# Designing a minibinder against a glycine cleavage system H protein

The target is a probable glycine cleavage system H protein from Candidatus Woesearchaeota.

Target sequence: MRIGSYELPDELLYNKDHSWVRLEGDTATLGVTSVAAGMAQEFVFVQLPKKGDQIKKGDTYISLEAVKWSGHLASPLSGQVVDVNEAIFNNPGEINKRPYESWLIKLKLTNPDEKNELLKPEQLKDWVGEITKGK

Starting minibinder sequence: QELTPEERRQFRRFARIIRRPRRFYMRQGDEERFRRFLRRFMRILFRYYPEHRDELEEMARRVAGE

Folding the sequences together gives this model.
Amino acid sequence: MRIGSYELPDELLYNKDHSWVRLEGDTATLGVTSVAAGMAQEFVFVQLPKKGDQIKKGDTYISLEAVKWSGHLASPLSGQVVDVNEAIFNNPGEINKRPYESWLIKLKLTNPDEKNELLKPEQLKDWVGEITKGK
Amino acid sequence: QELTPEERRQFRRFARIIRRPRRFYMRQGDEERFRRFLRRFMRILFRYYPEHRDELEEMARRVAGE
């Protein structure tokens, strides 16, 4: 689905804090949307959690730095980190080029019912409009 | 070139950003990956601050040599 100039794939789920989610059973793959990537223009650094870390929904799970933008993203889901994408840590600018191929972490979910609180792209229209207008 | 107060704050932030991968890569003995990070970051910073290249290079040299 396209919202303004931003693509948000229909097969993904989202929160209102710049995360996309791909669900595969009780495993979730998380990354950063094209909206955040567009606002930041070019990421220079990303702080990732470590494999084995326990994350609760709403906790800051990644930090992103750009020259004129910083973000601390709340996790959309609770889970244990089972994988991290070191290639993105080594080259954060890939997020800006290919946000939906540039996954950051994979979680083994500890509270699968939280999947029901994730949002579809059409539920983000007003939020995306608000955060990109307030510039 | 004199840095504005805001530019001084930003350059201090950039120094803090550099120290994080420096600690990570240098503890692993991976100086090459740290130098790749620094080259990419400096190329980006030079685009945003073309008039402050000398100040940015001095900052990077100081932080990288710590």
């Amino acid at each position: 689905m396209r919202i303004g100039s931003y693509e948000l794939p229909d097969e993904l789920l989202y929160n209102k804090d710049h995360s996309w989610v791909r669900l595969e059973g009780d495993t979730a793959t998380l990354g950063v949307t094209s909206v955040a990537a567009g606002m930041a223009q070019e990421f220079v650094f990303v702080q990732l959690p470590k494999k084995g870390d326990q994350i609760k929904k709403g906790d800051t799970y990644i930090s992103l730095e750009a020259v004129k933008w910083s973000g601390h993203l709340a996790s959309p889901l609770s889970g244990q980190v089972v994988d991290v994408n070191e290639a993105i840590f080594n080259n954060p600018g890939e997020i800006n080029k290919r946000p939906y191929e540039s996954w950051l972490i994979k979680l083994k979910l500890t509270n699968p019912d939280e999947k029901n609180e994730l949002l579809k792209p059409e539920q983000l229209k007003d939020w995306v409009g608000e955060i990109t207008k307030g510039k | 070139q004199e840095l504005t107060p805001e530019e001084r704050r930003q350059f201090r932030r950039f120094a803090r950003i550099i120290r994080r991968p420096r600690r990570f890569y240098m503890r692993q003995g991976d100086e090459e990956r740290f130098r790749r990070f620094l080259r990419r970051f400096m190329r980006i910073l030079f685009r945003y601050y073309p008039e402050h290249r000398d100040e940015l290079e001095e900052m990077a040299r100081r932080v990288a040599g710590e």

All structures and changes in binding described here are computational predictions, not measurements.

## Candidate 1

Two substitutions are made in the binder's first helix: isoleucine 17 to valine and tyrosine 25 to phenylalanine. Ile17 rests against the target's Phe45 and Glu65, while Tyr25 lies against Phe89 and hydrogen-bonds to Asn90.

The candidate ranks lower than the starting design, which is retained. Val17 reaches Glu65 but not Phe45, and Phe25 keeps Phe89 but has no hydroxyl to offer Asn90. Binder Tyr48 also loses its hydrogen bond to target Gln41. Either substitution could be responsible.

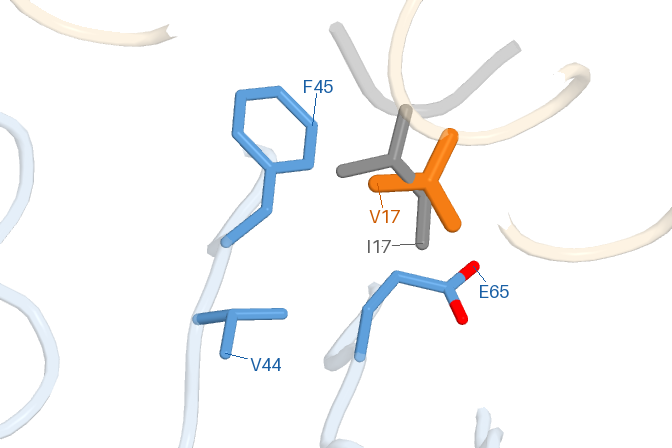
Isoleucine 17 to valine, with the old side chain in gray, the new one in orange and target Val44, Phe45 and Glu65 in blue. Here and below, any dashes link polar atoms that lie close in one sampled model; a bond that most other predictions lack is treated as absent in the text.

## Candidate 2

Isoleucine 17 to valine is now paired with phenylalanine 41 to tyrosine. Phe41, in the binder's second helix, sits against the target's Val44.

Predicted affinity decreases sharply. Val17 again misses Phe45, Tyr41 stays on Val44, and binder Arg40 loses a hydrogen bond to the backbone of target Asn90. The steeper fall than in candidate 1 suggests that a hydroxyl suits this nonpolar site poorly, although its effect is not isolated here.

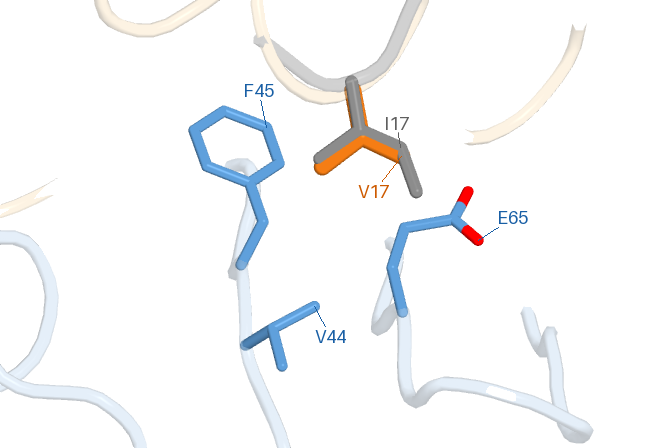
Isoleucine 17 to valine, beside target Val44, Phe45 and Glu65.

## Candidate 3

In the second helix, arginine 47 changes to glutamate and tyrosine 48 to histidine. Arg47 forms a salt bridge with target Glu42. Tyr48 hydrogen-bonds to Gln41 and leans on Val67 and Lys68.

This pair comes out behind the starting design in the prediction. Glu47 finds no lasting partner, and His48 retains only Val67. Placing a negative charge near Glu42 and shrinking the aromatic side chain are both plausible costs.

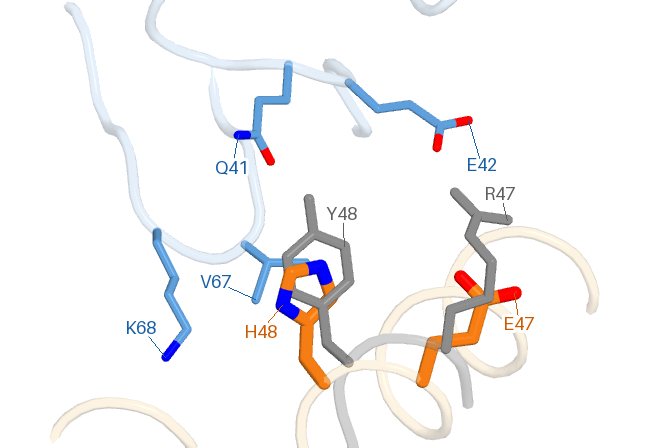
Arginine 47 to glutamate and tyrosine 48 to histidine, with target Gln41, Glu42, Val67 and Lys68.

## Candidate 4

Leucine 45 changes to lysine. This second-helix leucine makes a hydrophobic contact with the target's Val67.

The substitution is predicted to be severely damaging, and the model cannot place the binder reliably. A charged amine pressed against valine would give up water without gaining a partner, which is the likely difficulty.

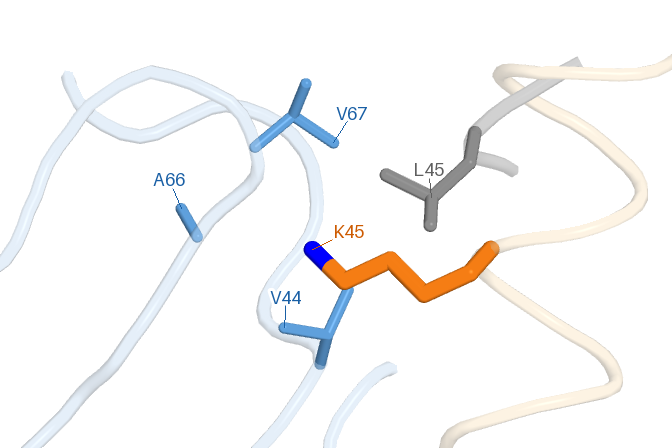
Leucine 45 to lysine, near target Val44, Ala66 and Val67.

## Candidate 5

Arginine 47, the salt-bridge partner of target Glu42, changes to asparagine.

The candidate ranks far lower, and its position on the target is uncertain. Short, neutral asparagine cannot form the salt bridge. Yet candidate 3 also loses that bridge and suffers less, so the contacts do not explain the size of the drop. Asparagine's poor fit in helices may contribute.

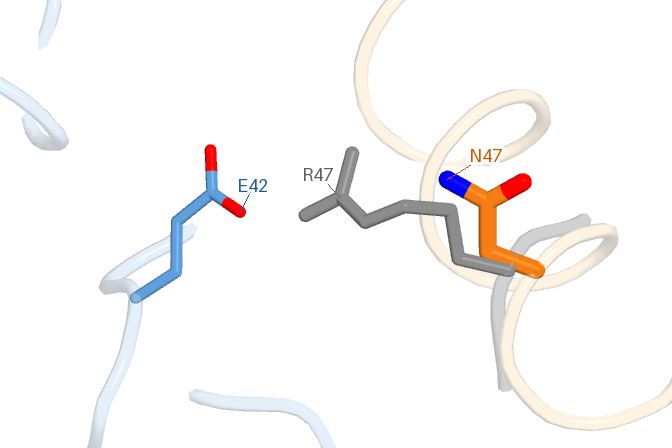
Arginine 47 to asparagine, opposite target Glu42.

## Candidate 6

Arginine 33 changes to leucine. From the second helix, Arg33 only grazes the target's Asn90.

Predicted affinity decreases, and the starting design remains the best design so far. Leu33 makes no persistent contact with the target. So little is lost that the contacts give no clear reason, though a charged residue may suit this peripheral site better than a hydrophobic one.

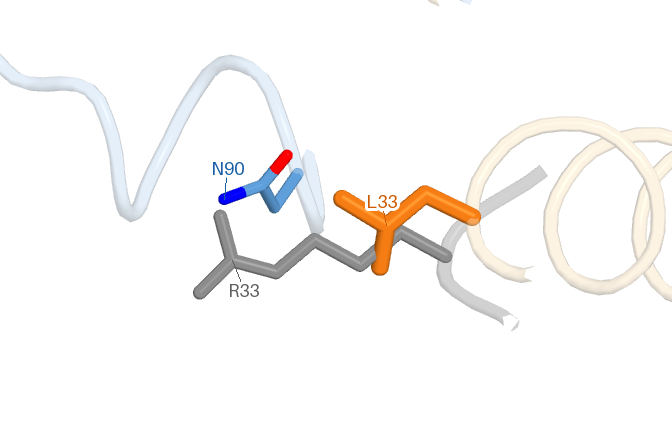
Arginine 33 to leucine, near target Asn90.

## Candidate 7

Tyrosine 25 changes to leucine, replacing the side chain that touches target Phe89 and hydrogen-bonds to Asn90.

The substitution is predicted to be tolerated, but it brings no gain and is not kept. Leu25 still meets Phe89. Binder Arg33 gains a salt bridge to target Glu86 and a contact with Phe89, binder Phe24 moves from Phe89 to Lys50, and Tyr48 loses its bond to Gln41. The hydrogen bond to Asn90 appears dispensable, at least when neighbors can rearrange.

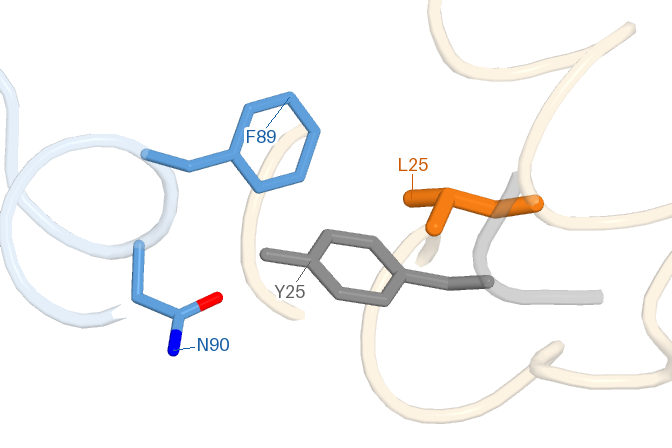
Tyrosine 25 to leucine, with target Phe89 and Asn90.

## Candidate 8

The first helix receives two substitutions, arginine 13 to histidine and proline 21 to valine. Arg13 forms a salt bridge with target Glu65 and hydrogen-bonds to the backbone of Ala66 and Val67. Pro21 lies against Phe45.

The candidate ranks higher and becomes the best design so far. His13 keeps the bond to Ala66, and Val21 keeps Phe45. Binder Arg16 now pairs with Glu65 and hydrogen-bonds to Ser70, and binder Arg20 bonds to Ser63, although Tyr48 releases Gln41. Histidine may make room for these arginines, and removing proline may regularize the helix, but the two effects cannot be separated.

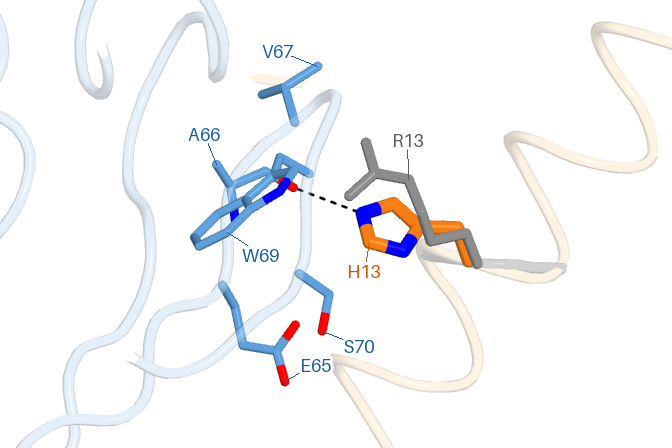
Arginine 13 to histidine, with the old binder superimposed on the new pose, beside target Glu65, Ala66, Val67 and Ser70.

## Candidate 9

With His13 and Val21 in place, phenylalanine 41 changes to tyrosine on its own. Phe41 is the ring that contacts target Val44.

This candidate falls far behind the best design so far in the prediction, and no dependable binding arrangement emerges. Since only a hydroxyl is added, the site probably lacks the room or the polar partner for it. Candidate 2 is consistent with that reading.

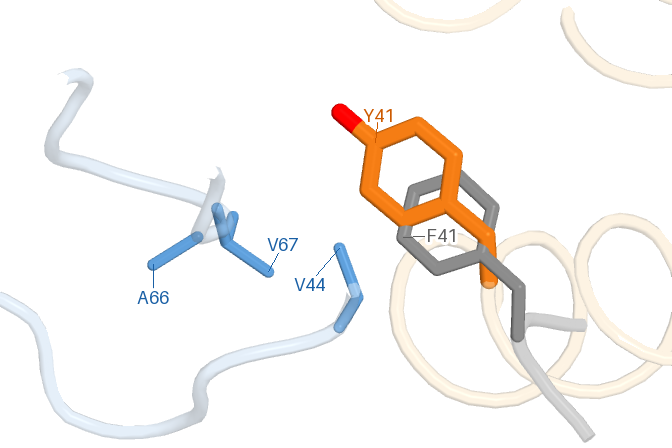
Phenylalanine 41 to tyrosine, near target Val44, Ala66 and Val67.

## Candidate 10

Arginine 20 changes to glutamate, and valine 21 returns to proline. In the best design so far, Arg20 lies along target Phe45 and Glu65, forms a salt bridge with Glu65, and hydrogen-bonds to Gln47 and Ser63. Val21 touches Phe45.

Predicted affinity decreases steeply. Glu20 and Pro21 contact only Phe45. Binder His13 and Arg16 lose their hydrogen bonds to Ala66 and Ser70, and Phe24 leaves Phe45, while Tyr48 gains Lys68. Repulsion between Glu20 and target Glu65 is a likely cause, though the proline may share the blame.

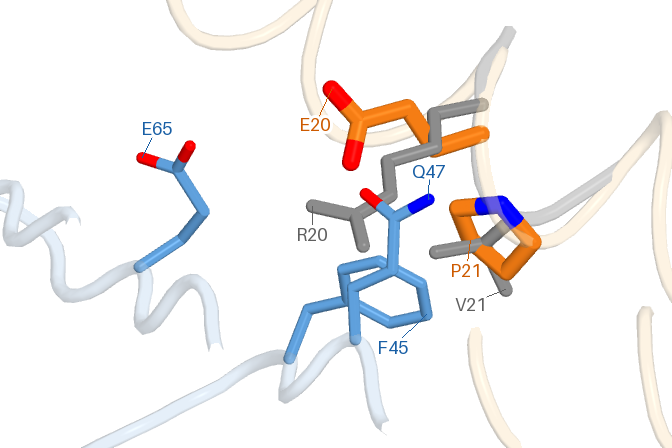
Arginine 20 to glutamate and valine 21 to proline, with the old binder superimposed on the new pose, beside target Phe45, Gln47 and Glu65.

## Candidate 11

Arginine 20 alone changes to tryptophan, at the site bordered by target Phe45, Gln47, Ser63 and Glu65.

The model predicts heavy damage and settles on no trustworthy complex. Tryptophan could in principle cover Phe45, but it is rigid and uncharged. Together with candidate 10, this suggests that the site needs arginine's combination of a flexible stem and a positive, hydrogen-bonding tip.

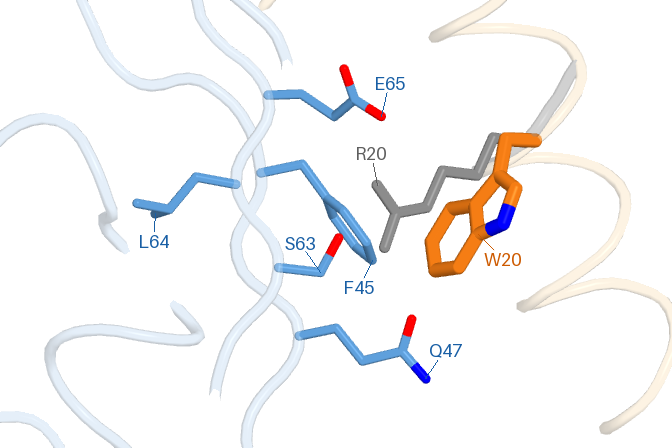
Arginine 20 to tryptophan, with the variant superimposed on the earlier design's pose, among target Phe45, Gln47, Ser63 and Glu65.

## Candidate 12

Phenylalanine 14 changes to tyrosine. This first-helix ring rests on the target's Val67.

The candidate ranks lower than the best design so far. Tyr14 keeps the contact and even adds a hydrogen bond to the backbone of Val67, so the contacts alone do not account for the result. The new bond may fail to repay the cost of taking the hydroxyl out of water.

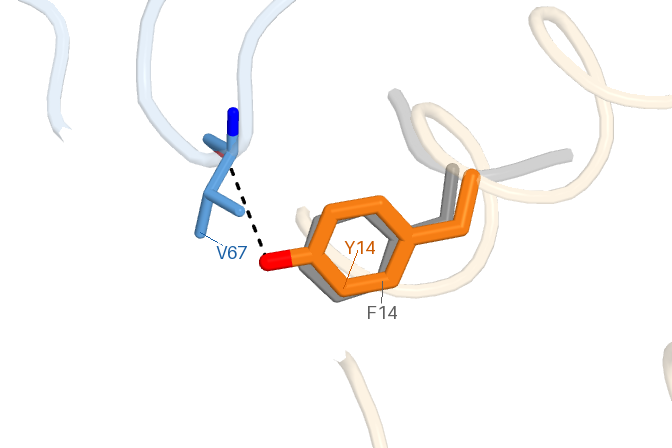
Phenylalanine 14 to tyrosine, against target Val67.

## Candidate 13

Valine 21 changes to threonine and isoleucine 44 to methionine. Binder Val21 touches target Phe45, and binder Ile44, in the second helix, lies against Glu42.

Together they are predicted to be very damaging, leaving the binder's placement in doubt. Threonine brings a hydroxyl to an aromatic surface, and methionine exchanges a compact, branched shape for a flexible chain. Either could disturb the fit.

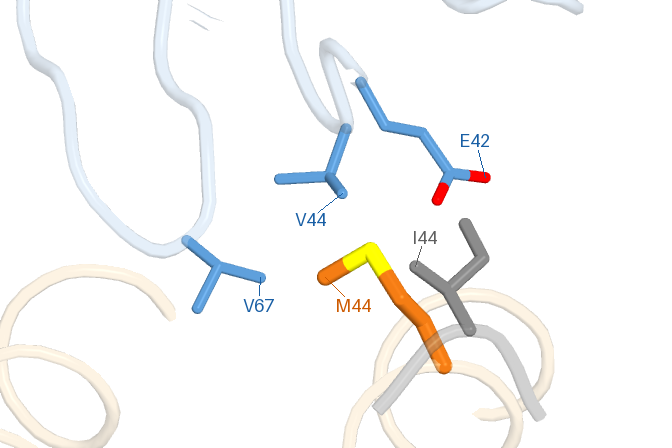
Isoleucine 44 to methionine, near target Glu42, Val44 and Val67.

## Candidate 14

Glutamine 10 changes to aspartate. In the first helix, Gln10 makes only glancing contact with target Val67 and Lys68.

Predicted affinity increases, and Asp10 joins His13 and Val21 in the best design so far. The aspartate forms a salt bridge with Lys68. The gain probably comes from turning a marginal contact into a complementary charge pair.

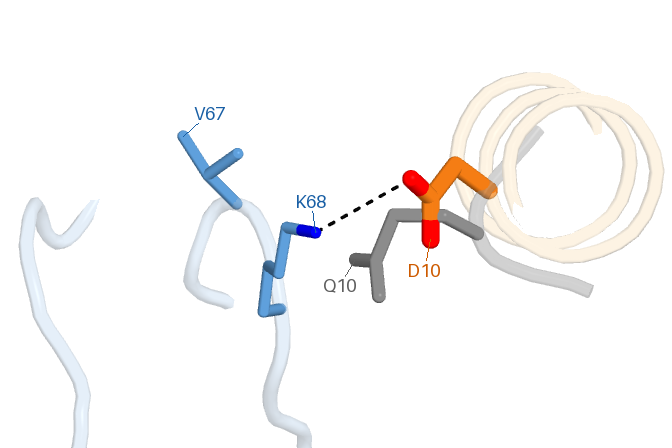
Glutamine 10 to aspartate, with target Val67 and Lys68.

## Candidate 15

Phenylalanine 37 changes to tryptophan. Phe37, in the second helix, only brushes the target's Val44 and Phe45.

The candidate comes out ahead in the prediction, so Trp37 is carried forward. It hydrogen-bonds to the backbone of Val44. Unlike phenylalanine, tryptophan has a ring NH that can donate such a bond, and this, with its longer reach, probably explains the improvement.

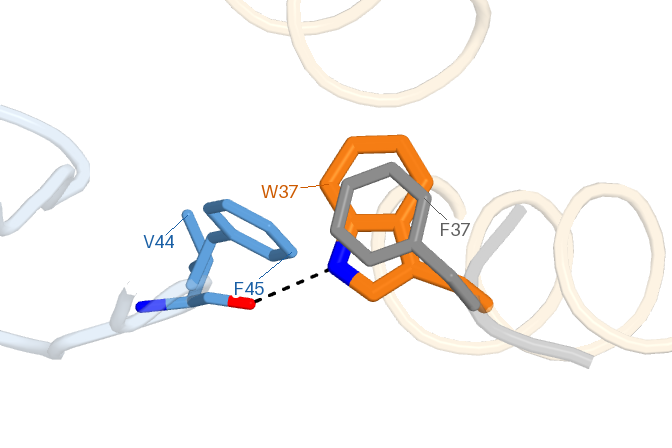
Phenylalanine 37 to tryptophan, beside target Val44 and Phe45.

## Candidate 16

Arginine 40 changes to alanine. In the best design so far, this second-helix arginine hydrogen-bonds to target Asn91.

Predicted affinity is essentially unchanged, and Arg40 stays. Ala40 has no regular contact with the target, while binder Tyr25 gains one with Phe45. The bond to Asn91 apparently contributes little, or the new contact offsets its loss.

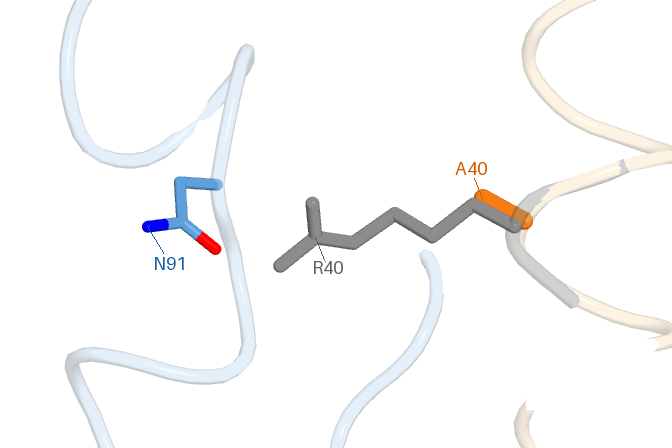
Arginine 40 to alanine, near target Asn91.

## Candidate 17

Isoleucine 17 changes to tyrosine and isoleucine 44 to leucine. These binder residues lie against target Glu65 and Glu42, respectively.

The pair ranks far below the best design so far, and the modelled complex is unreliable. Tyrosine may be too bulky for position 17, or leucine's different branching may fit position 44 poorly. Neither possibility is tested alone.

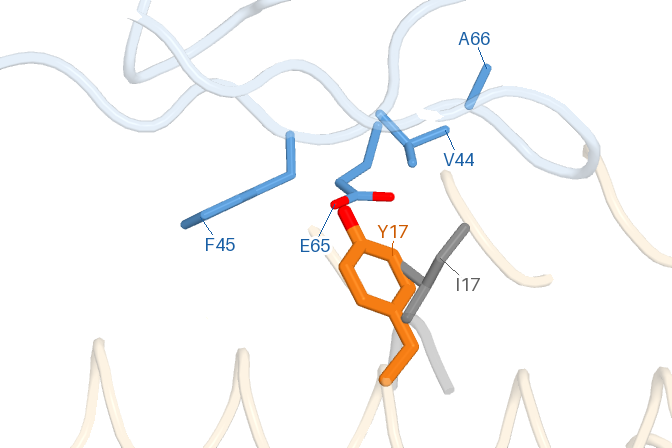
Isoleucine 17 to tyrosine, with target Val44, Phe45, Glu65 and Ala66.

## Candidate 18

Histidine 13 changes to tyrosine. In the best design so far, His13 hydrogen-bonds to the backbone of target Ala66 and Val67.

Predicted affinity decreases, and the histidine is retained. Tyr13 bonds to the backbone of Ala66 and Trp69 and rests against Ser70, and binder Tyr48 regains Gln41. However, binder Arg16 loses both Glu65 and Ser70. The larger ring probably displaces Arg16, costing more than its own contacts return.

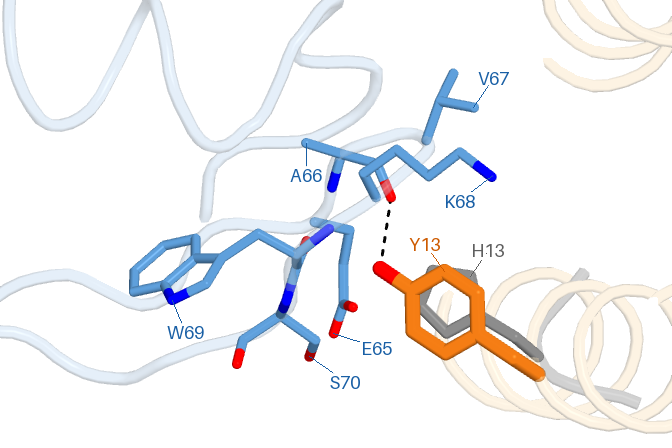
Histidine 13 to tyrosine, beside target Glu65, Ala66, Val67, Trp69 and Ser70.

## The final design

Candidate 15 is the best overall. It carries glutamine 10 to aspartate, arginine 13 to histidine, proline 21 to valine and phenylalanine 37 to tryptophan. It ranks far higher than the starting design, and its interface is predicted with confidence.

Final sequence: QELTPEERRDFRHFARIIRRVRRFYMRQGDEERFRRWLRRFMRILFRYYPEHRDELEEMARRVAGE

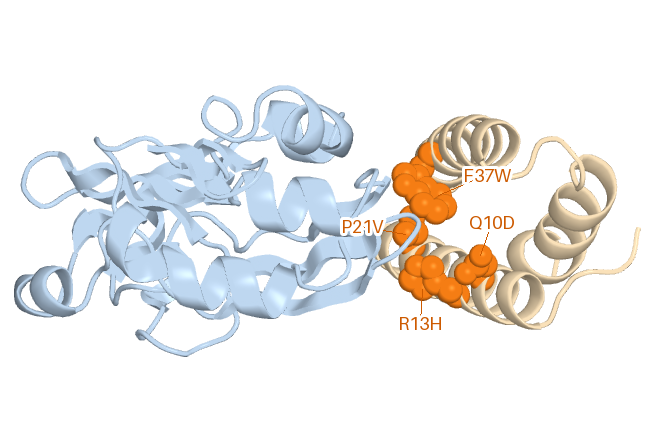
The whole final complex, with the target in pale blue, the binder in pale orange and the side chains that differ from the start as orange spheres.

## What this target wants from a binder

The predictions favor nonpolar side chains over the target's Val44, Phe45, Val67 and Phe89. Binder Phe41 covers Val44, Phe14 and Tyr48 meet Val67, Val21 and Phe24 meet Phe45, and Phe24 and Tyr25 meet Phe89. Leucine is preferred to lysine at position 45. Isoleucine is the safest choice at 17 and 44, although these positions are changed only in paired substitutions.

Around these contacts, the predictions favor complementary charge: Arg16 and Arg20 for target Glu65, Arg47 for Glu42, and Asp10 for Lys68, which also hydrogen-bonds to binder Tyr49. Trp37 and His13 suit the target's accessible backbone at Val44 and at Ala66 and Val67. Positions 25 and 40 appear more forgiving.

The predictions argue against adding hydroxyls at 14 or 41, replacing the arginines at 20, 33 or 47, and placing a ring at 13 large enough to crowd Arg16. A new hydrogen bond appears to help only when it leaves the surrounding interactions intact and repays the cost of burying a polar group.